Scientist: The target is a bacterial DUF1858 domain-containing protein, and the binder is an antibody Fv.

Target sequence: MSERITPETRVRPILERWPSTYEVFRSHGCPDMRRGLFAITARFMPLRWAARFHRVPLQKLLDELNACAEREQR

Starting design: VH: QVQLQQSAAELARPGASVKMSCKASGYTFTFSLMHWIKQRPGQGLEWIGYIRPGNGETEYNQKFRDKTTLTADKSSSTAYMQLSSLTSEDSAVYYCARTELGGFYFGYWGQGTLVTVSA VL: QAVVTQESALTTSPGETVTLTCRSSTGSVDDIDSANWVQEKPDHLFTGLIGGTSKRVPGVPARFSGSLIGDKAALTITGAQTEDEAIYFCALAFSNHYVFGGGTKLTVL

Predicted structure:
Amino acid sequence: MSERITPETRVRPILERWPSTYEVFRSHGCPDMRRGLFAITARFMPLRWAARFHRVPLQKLLDELNACAEREQR
Amino acid sequence: QVQLQQSAAELARPGASVKMSCKASGYTFTFSLMHWIKQRPGQGLEWIGYIRPGNGETEYNQKFRDKTTLTADKSSSTAYMQLSSLTSEDSAVYYCARTELGGFYFGYWGQGTLVTVSA
Amino acid sequence: QAVVTQESALTTSPGETVTLTCRSSTGSVDDIDSANWVQEKPDHLFTGLIGGTSKRVPGVPARFSGSLIGDKAALTITGAQTEDEAIYFCALAFSNHYVFGGGTKLTVL
């Protein structure tokens, strides 16, 4: 059973579970979330809030993140 | 208006435990982190840890991990810190301070709770 | 373990501009470290001034500004007032925790 990233999935677990998702977040203009303040807040930030805060279309971000996760699980 | 009201000073003997409180008002308690900070006389500030009151999640400074327990009660908008196995090194003023989950600053602080541990 | 270092004491005069600095043992300070500045006045009165390097807490006077200068975070008080006599702490965010500096005692004579 493959895991699915949803709008409620928190950012830091995504980055930790699927490291290649870091580049997806960066390509959409998100800050470096592997250190400092944003590493802390990413523990609590649902993806839908991250998308809203950074003005990223949520569905596009979800599709790209889930594609990354599926590639890593193969 | 954000307000953090801390409980009264504690006087305790070595080996005992104390539990202090920080009652919050003027903001959404569950969308924030409540931090705890220790100040000994003549020493700077030490970050102890935080709790996310909305779900009870915590993070601790490793130095305090075996010393402290952070809890929260959503219905009363109150965060708690328990100090266990007290020693003279625990004598200090303890502050609660708030950050928002997506926020940038320690904008609002409680007035502090003095803990005195004496033999 | 990371150490955050500040000047122990600084002296200024009313109307002068003074800059306090905040250095990290791990390297240059940048916006991701989210420098915070907190003021302590007598009777343990703590007030947040700046977070996220340069974002002023609502209600904090405009004479307080935050920035990066070289490899350090800085708090600048432009036109210091006698009531600015206080201890100023900086804090930096790391991946899992925060570290406070030792504090700078600012004297305004």
């Amino acid at each position: 059973m493959s895991e699915r990233i949803t709008p409620e999935t928190r950012v830091r677990p995504i980055l930790e579970r699927w490291p290649s998702t870091y580049e997806v977040f960066r390509s959409h203009g998100c800050p470096d979330m592997r250190r400092g303040l944003f590493a802390i807040t990413a523990r609590f930030m649902p993806l839908r809030w991250a998308a809203r805060f950074h003005r990223v279309p949520l569905q596009k971000l979800l599709d790209e993140l889930n594609a990354c996760a599926e590639r890593e699980q193969r | 208006q954000v307000q953090l009201q801390q409980s009264a000073a504690e006087l305790a003997r070595p080996g005992a435990s104390v539990k202090m409180s920080c009652k919050a008002s003027g903001y959404t308690f569950t969308f924030s982190l409540m931090h705890w900070i220790k100040q000994r006389p003549g020493q700077g500030l030490e970050w102890i840890g935080y709790i996310r009151p909305g779900n009870g999640e915590t993070e601790y400074n490793q130095k305090f991990r075996d010393k402290t327990t952070l809890t929260a009660d959503k219905s009363s908008s109150t965060a708690y810190m328990q100090l266990s196995s007290l020693t003279s090194e625990d004598s200090a003023v303890y502050y609660c301070a708030r950050t928002e989950l997506g926020g940038f600053y320690f904008g609002y602080w409680g007035q502090g709770t003095l803990v005195t541990v004496s033999a | 373990q990371a150490v955050v270092t500040q000047e122990s004491a600084l002296t200024t005069s009313p109307g002068e501009t003074v800059t306090l600095t905040c250095r990290s043992s791990t390297g240059s300070v940048d916006d991701i470290d989210s420098a915070n500045w907190v003021q302590e006045k007598p009777d343990h009165l703590f007030t947040g001034l700046i977070g996220g390097t340069s974002k002023r807490v609502p209600g904090v006077p405009a004479r307080f500004s935050g920035s990066l200068i070289g490899d350090k975070a800085a708090l600048t008080i432009t036109g210091a007032q006698t009531e600015d006599e206080a201890i100023y702490f900086c804090a930096l965010a790391f991946s899992n925790h925060y570290v406070f500096g030792g504090g700078t005692k600012l004297t305004v004579l």

What is the site like?

Colleague: It is a hydrophobic patch formed by target L37, F38, I40 and F44, bordered by the arginines R10, R12, R35 and R43. Numbering is sequential along each chain, and I mark antibody residues as heavy or light. Every structure and binding effect we discuss is computed, not measured. Each candidate is built on the template, meaning the best design so far, and compared with it.

Scientist: What happens with A to W at light position 93 and H to V at light 97?

Colleague: Light A93 rests against target G36 and L37, while light H97 only grazes I40. Predicted affinity falls sharply, and no reliable pose emerges. Tryptophan may be too large for the space alanine occupies.

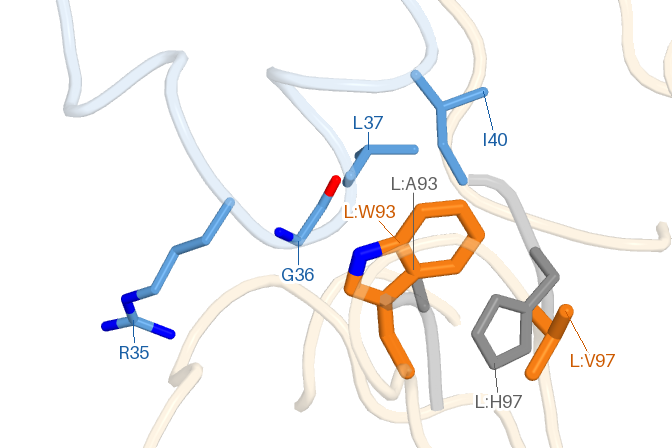
Light A to W at 93 and H to V at 97, overlaid on the template's pose, with old side chains gray, new ones orange and target R35, G36, L37 and I40 blue. Throughout, dashed lines are the polar contacts of just the one model drawn; the description keeps to bonds found in a majority of the models.

Scientist: And E to Q at heavy 59 with I to D at light 32?

Colleague: Heavy E59 forms a salt bridge with target R43. Light I32 lies against target R35 and F38, and its backbone hydrogen-bonds to that of L37. The calculation strongly disfavors the pair and cannot place the antibody with confidence. Losing either the charge pair or the hydrophobic contact could be responsible.

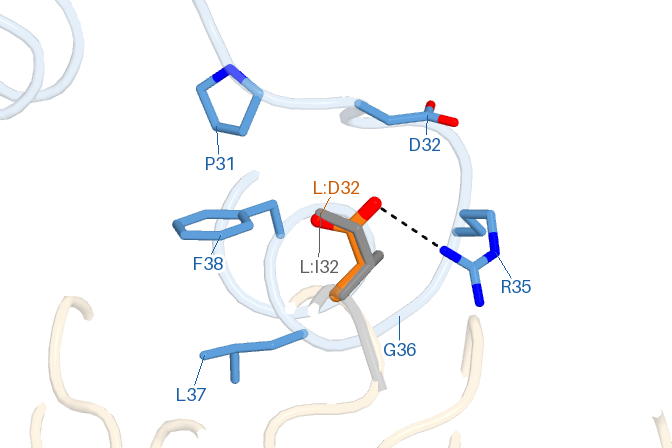
Light I to D at 32, near target R35, L37 and F38.

Scientist: What about Y to T at heavy 50 and D to E at light 33?

Colleague: Heavy Y50 covers target I40 and F44, and light D33 pairs with R35. This is a large predicted loss, with the docking left uncertain. Glutamate keeps the charge, so I suspect the missing aromatic ring, though the effects are not separated.

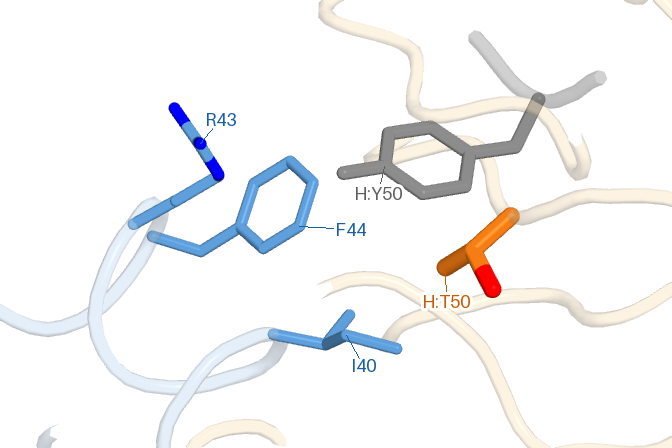
Heavy Y to T at 50, near target I40, R43 and F44.

Scientist: Suppose light 32 goes from I to V, and light 98 from Y to R.

Colleague: Light I32 sits against target R35 and F38, and light Y98 against I40. These substitutions are expected to hurt badly, and no convincing complex results. Arginine plausibly suits neither a hydrophobic neighbor nor an already positive site.

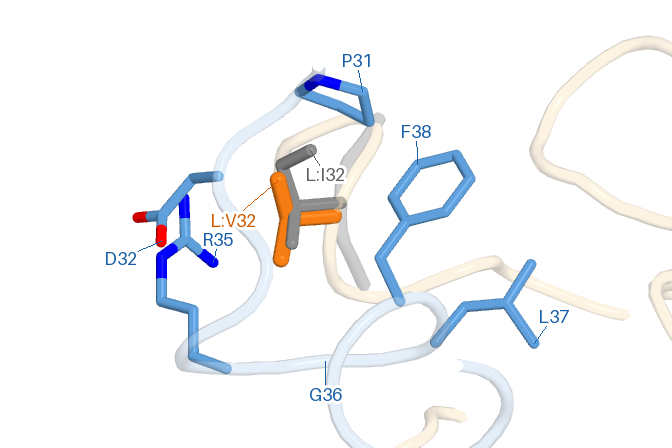
Light I to V at 32, overlaid on the template's pose beside target R35, L37 and F38.

Scientist: How about T to W at heavy 58 with I to H at light 32?

Colleague: Heavy T58 has no stable contact, while light I32 meets target R35, L37 and F38. Predicted affinity rises, and this becomes the template. The backbone of heavy W58 hydrogen-bonds to target R43. Light H32 keeps the old contacts and adds hydrogen bonds to target R35 and the backbone of target D32. Together these seem to outweigh losing the light D33 salt bridge to R35 and the light A93 contact with G36.

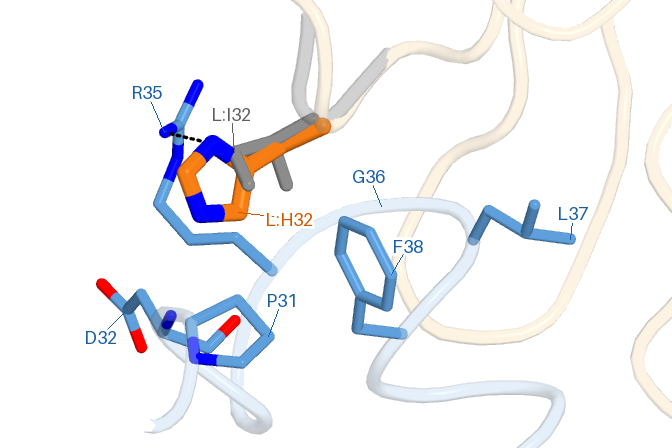
Light I to H at 32, near target D32, R35, L37 and F38.

Scientist: What comes of R to Y at heavy 52 and H to A at light 32?

Colleague: Heavy R52 touches target F44 but sits near the likewise positive R10, and light H32 makes the bonds just described. Predicted affinity is about unchanged, so the template stays. Heavy Y52 keeps the F44 contact without the repulsion, while light A32 gives up target D32 and F38. Light D33 regains R35 and heavy F104 gains F38, but heavy W58 loses its bond. The gains and losses may cancel.

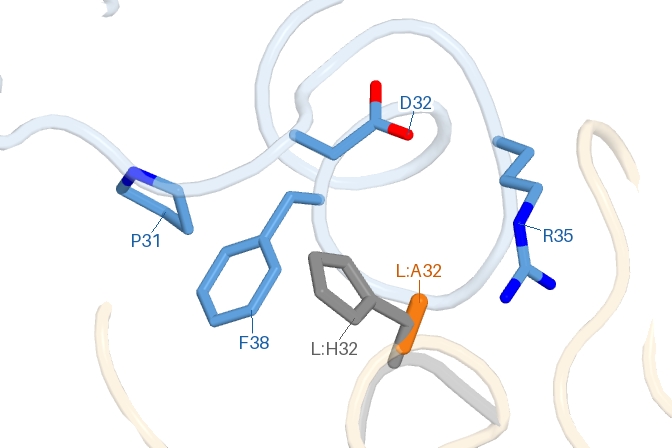
Light H to A at 32, near target D32, R35 and F38.

Scientist: And R to Y at heavy 52 with H to L at light 32?

Colleague: Again, heavy R52 starts beside target F44 and R10, and light H32 beside target D32, R35 and F38. The calculation favors this candidate, making it the template. Light L32 packs against all three and keeps the backbone bond to L37. The candidate differs from the alanine version only here, so leucine accounts for the edge over that version, probably by filling the space better.

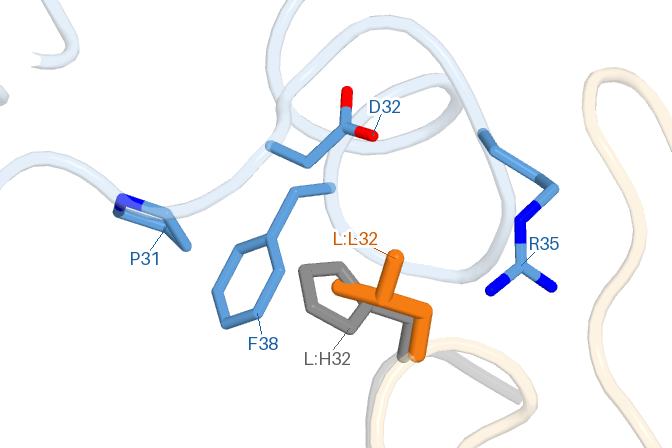
Light H to L at 32, near target D32, R35 and F38.

Scientist: What do F to Y at heavy 104 and S to N at light 95 do?

Colleague: Heavy F104 leans on target L37 and F38, and the light S95 backbone hydrogen-bonds to R12. The calculation is essentially neutral, and neither is kept. Heavy Y104 packs as before, while light N95 trades R12 for a bond to the target G36 backbone and contact with A39, apparently an even exchange.

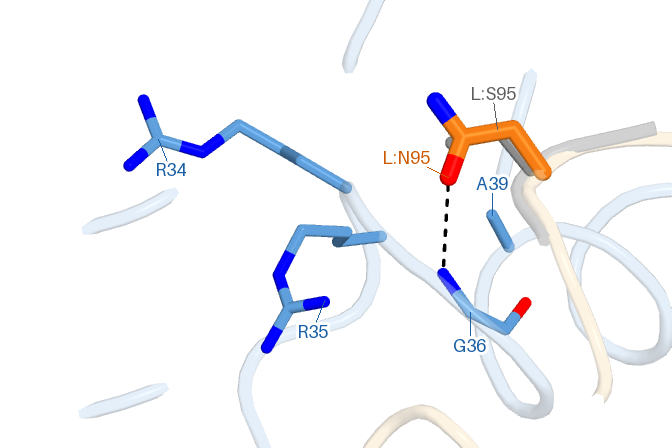
Light S to N at 95, near target R34, G36 and A39.

Scientist: What about D to T at light 30 and S to G at light 34?

Colleague: Light D30 makes a salt bridge to target R35, and light S34 touches L37. The pair is predicted to impair binding. Light T30 finds no lasting partner, light G34 hardly reaches L37, and light D33 loses its bridge too. Stripping R35 of both acidic partners is a likely cost.

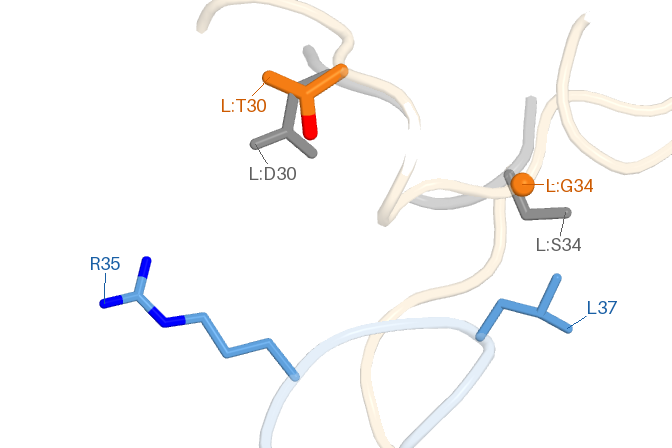
Light S to G at 34 and D to T at 30, near target R35 and L37.

Scientist: And L to E at light 32 with F to M at light 94?

Colleague: Light L32 contacts target D32, R35 and F38, while light F94 just brushes G36 and I40. Predicted affinity falls. Light E32 gains a salt bridge to R35 but loses F38, and light M94 stays peripheral. An extra charge pair may not repay lost packing, especially with acidic target D32 so close.

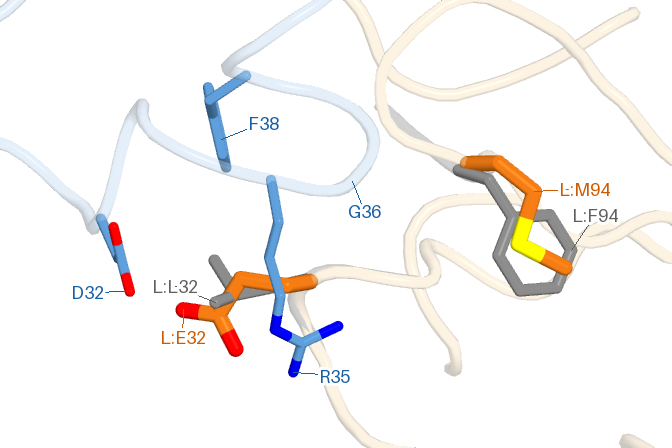
Light L to E at 32 and F to M at 94, near target D32, R35, G36 and F38.

Scientist: How do Y to T at heavy 52 and E to F at heavy 57 fare?

Colleague: Both old residues touch target F44, and heavy E57 also pairs with R10. The predicted loss is large. Both replacements still reach F44, and heavy F57 adds R43, but the salt bridge disappears. Light S95 and N96 shift from target R12 to I40 and R43, and heavy F31 loses target W49. The added contacts seem poor compensation for the lost polar ones.

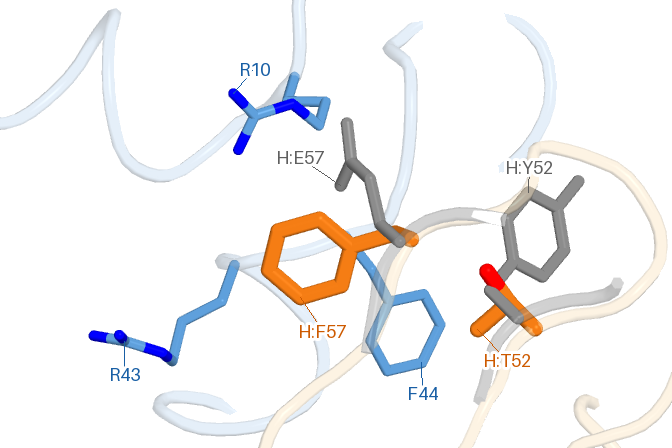
Heavy E to F at 57 and Y to T at 52, with the old binder overlaid on the new pose near target R10, R43 and F44.

Scientist: Take L to F at heavy 33 and Y to N at light 98.

Colleague: Heavy L33 meets target F44, and light Y98 meets I40. This is strongly disfavored by the calculation, with no dependable binding geometry. Crowding F44 or uncovering I40 could explain it.

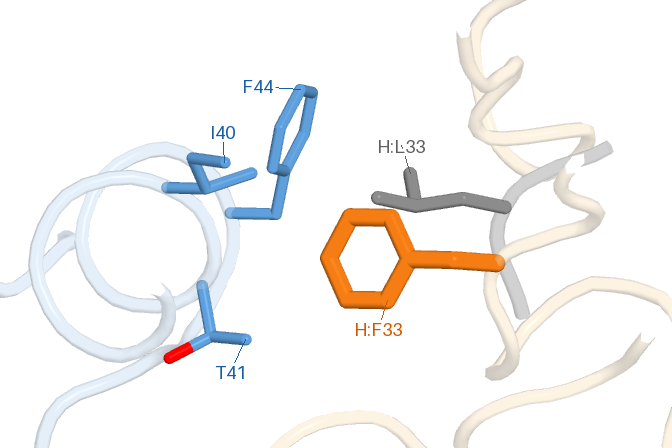
Heavy L to F at 33, near target I40, T41 and F44.

Scientist: What about L to W at heavy 101 and F to V at light 94?

Colleague: Heavy L101 rests on target F44, while light F94 skims G36 and I40. Predicted affinity falls steeply. Heavy W101 reaches target M45 and P46 as well as F44, but light V94 has no steady contact and light S95 loses its bond to R12. The bulky ring may nudge the antibody out of register, so more contact need not mean better fit.

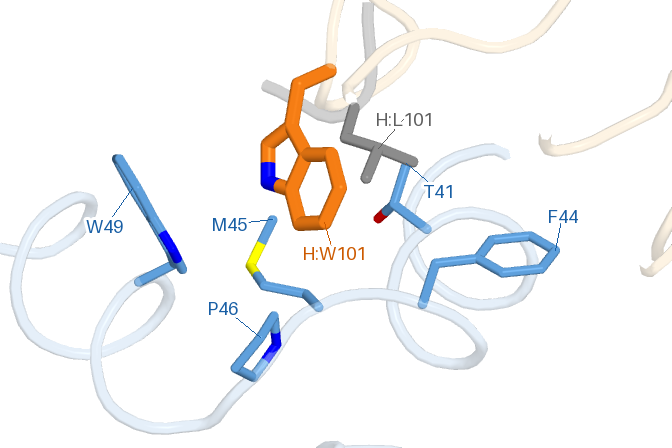
Heavy L to W at 101, near target F44, M45 and P46.

Scientist: And Y to R at heavy 52 with G to Y at heavy 102?

Colleague: Heavy Y52 lies on target F44, and heavy G102 scarcely reaches M45 and F53. The pair is predicted to improve binding and enters the template. Heavy Y102 packs against target F44, M45 and F53 and hydrogen-bonds to the F44 backbone. Light S95 gains a bond to the R34 backbone, though heavy F31 loses W49 and heavy Y50 loses I40. Since heavy R52 restores the like charge near R10, the new tyrosine is the likelier contributor, but no candidate isolates it.

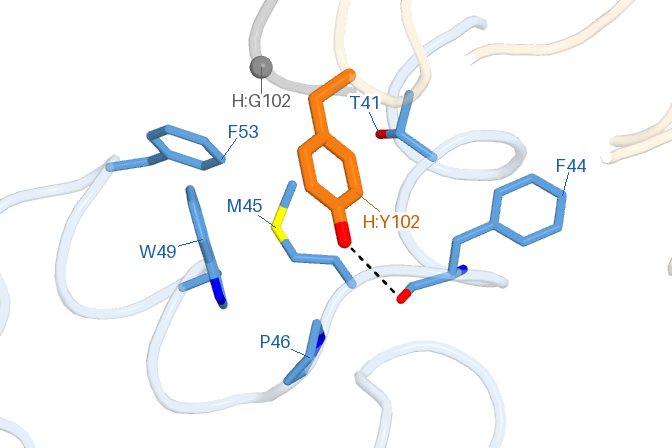
Heavy G to Y at 102, near target F44, M45 and F53.

Scientist: What happens with Y to K at heavy 102 and F to L at light 94?

Colleague: Heavy Y102 spans target F44, M45 and F53, and light F94 is only faintly in touch with G36 and I40. This is expected to hurt greatly, and the pose is unresolved. Lysine probably fits that hydrophobic surface poorly.

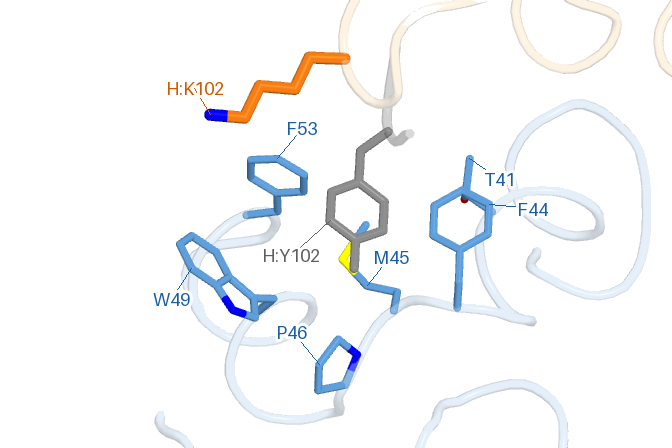
Heavy Y to K at 102, near target F44, M45 and F53.

Scientist: How about A to V at light 93 and F to Y at light 94?

Colleague: Light A93 touches target L37, with light F94 at the fringe of G36 and I40. The calculation heavily disfavors the pair. Light V93 adds G36 and I40, and heavy Y50 regains I40, while light Y94 stays marginal. However, light S95 and N96 lose their bonds to target R34 and R12, respectively, suggesting that even modest bulk displaces this loop.

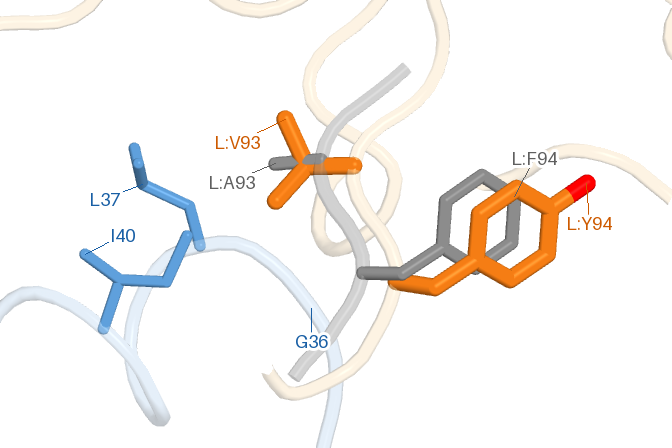
Light A to V at 93 and F to Y at 94, near target G36, L37 and I40.

Scientist: And E to F at heavy 57 with N to D at light 96?

Colleague: Heavy E57 bridges to target R10 and touches F44, and light N96 hydrogen-bonds to R12. Predicted affinity falls a long way, leaving no trustworthy pose. Both candidates with phenylalanine here remove the partner of R10, which may be the shared problem.

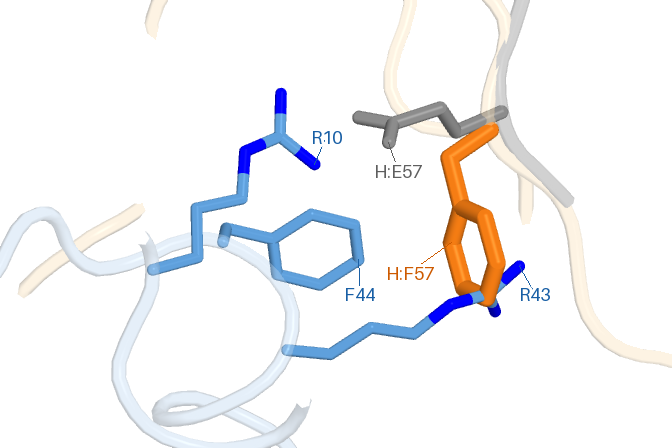
Heavy E to F at 57, overlaid on the template's pose beside target R10, R43 and F44.

Scientist: What about F to M at heavy 104 and A to F at light 93?

Colleague: Both old residues sit against target L37. The substitutions are predicted to impair binding severely, and the antibody has no clear placement. Every larger residue tried at light 93 accompanies a large predicted loss, which suggests tight space, although each comes with a second substitution.

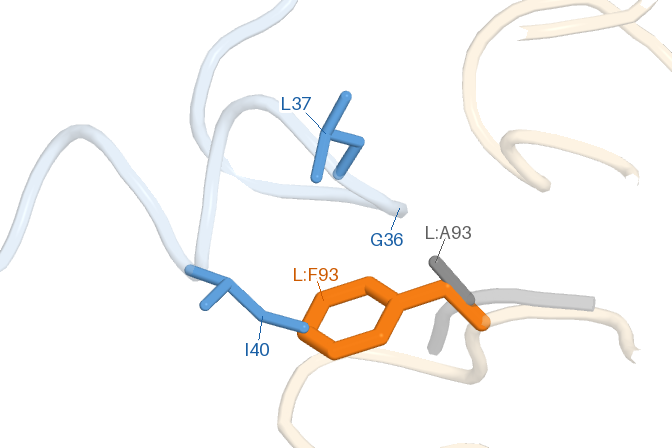
Light A to F at 93, overlaid on the template's pose beside target G36, L37 and I40.

Scientist: Which design comes out best overall?

Colleague: The one carrying T to W at heavy 58, G to Y at heavy 102 and I to L at light 32, with heavy 52 back at its original arginine. It shows a large predicted gain over the start, with a confidently modelled interface.

Final design: VH: QVQLQQSAAELARPGASVKMSCKASGYTFTFSLMHWIKQRPGQGLEWIGYIRPGNGEWEYNQKFRDKTTLTADKSSSTAYMQLSSLTSEDSAVYYCARTELYGFYFGYWGQGTLVTVSA VL: QAVVTQESALTTSPGETVTLTCRSSTGSVDDLDSANWVQEKPDHLFTGLIGGTSKRVPGVPARFSGSLIGDKAALTITGAQTEDEAIYFCALAFSNHYVFGGGTKLTVL

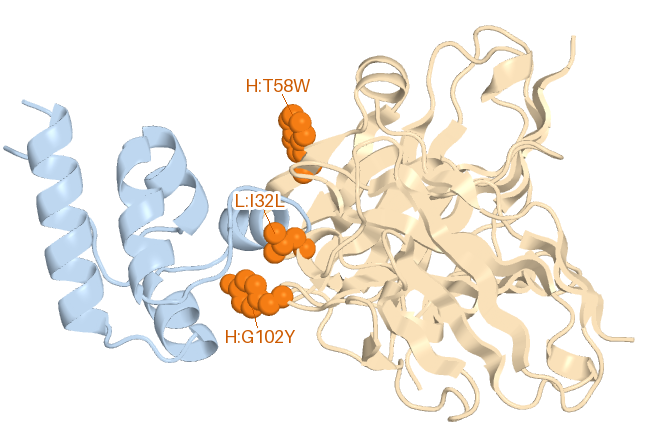
The whole final complex, with the target pale blue, the binder pale orange and side chains that differ from the start as orange spheres.

Scientist: So what does this target want from a binder?

Colleague: The predictions favor a close-fitting hydrophobic center. Heavy L33, Y50 and L101 surround target F44, and tyrosine at heavy 102 extends that cover to M45 and F53. Light Y98 meets target I40, while an aromatic ring at heavy 104 and a small alanine at light 93 meet L37. At light 32, leucine is favored against target R35 and F38.

Around that center, they favor partners for the target's arginines: acidic light D30 and D33 for R35, acidic heavy E57 for R10, and hydrogen bonds from light S95 and N96 to R12 and from heavy Y50 and the heavy W58 backbone to R43.

Because the substitutions come in pairs, blame on any single one is tentative. Still, the predictions argue against extra bulk at light 93 or heavy 33 and 101, charge at light 32, light 98 or heavy 102, losing the ring at heavy 50 or light 98, and giving up the salt bridges to target R10 and R35.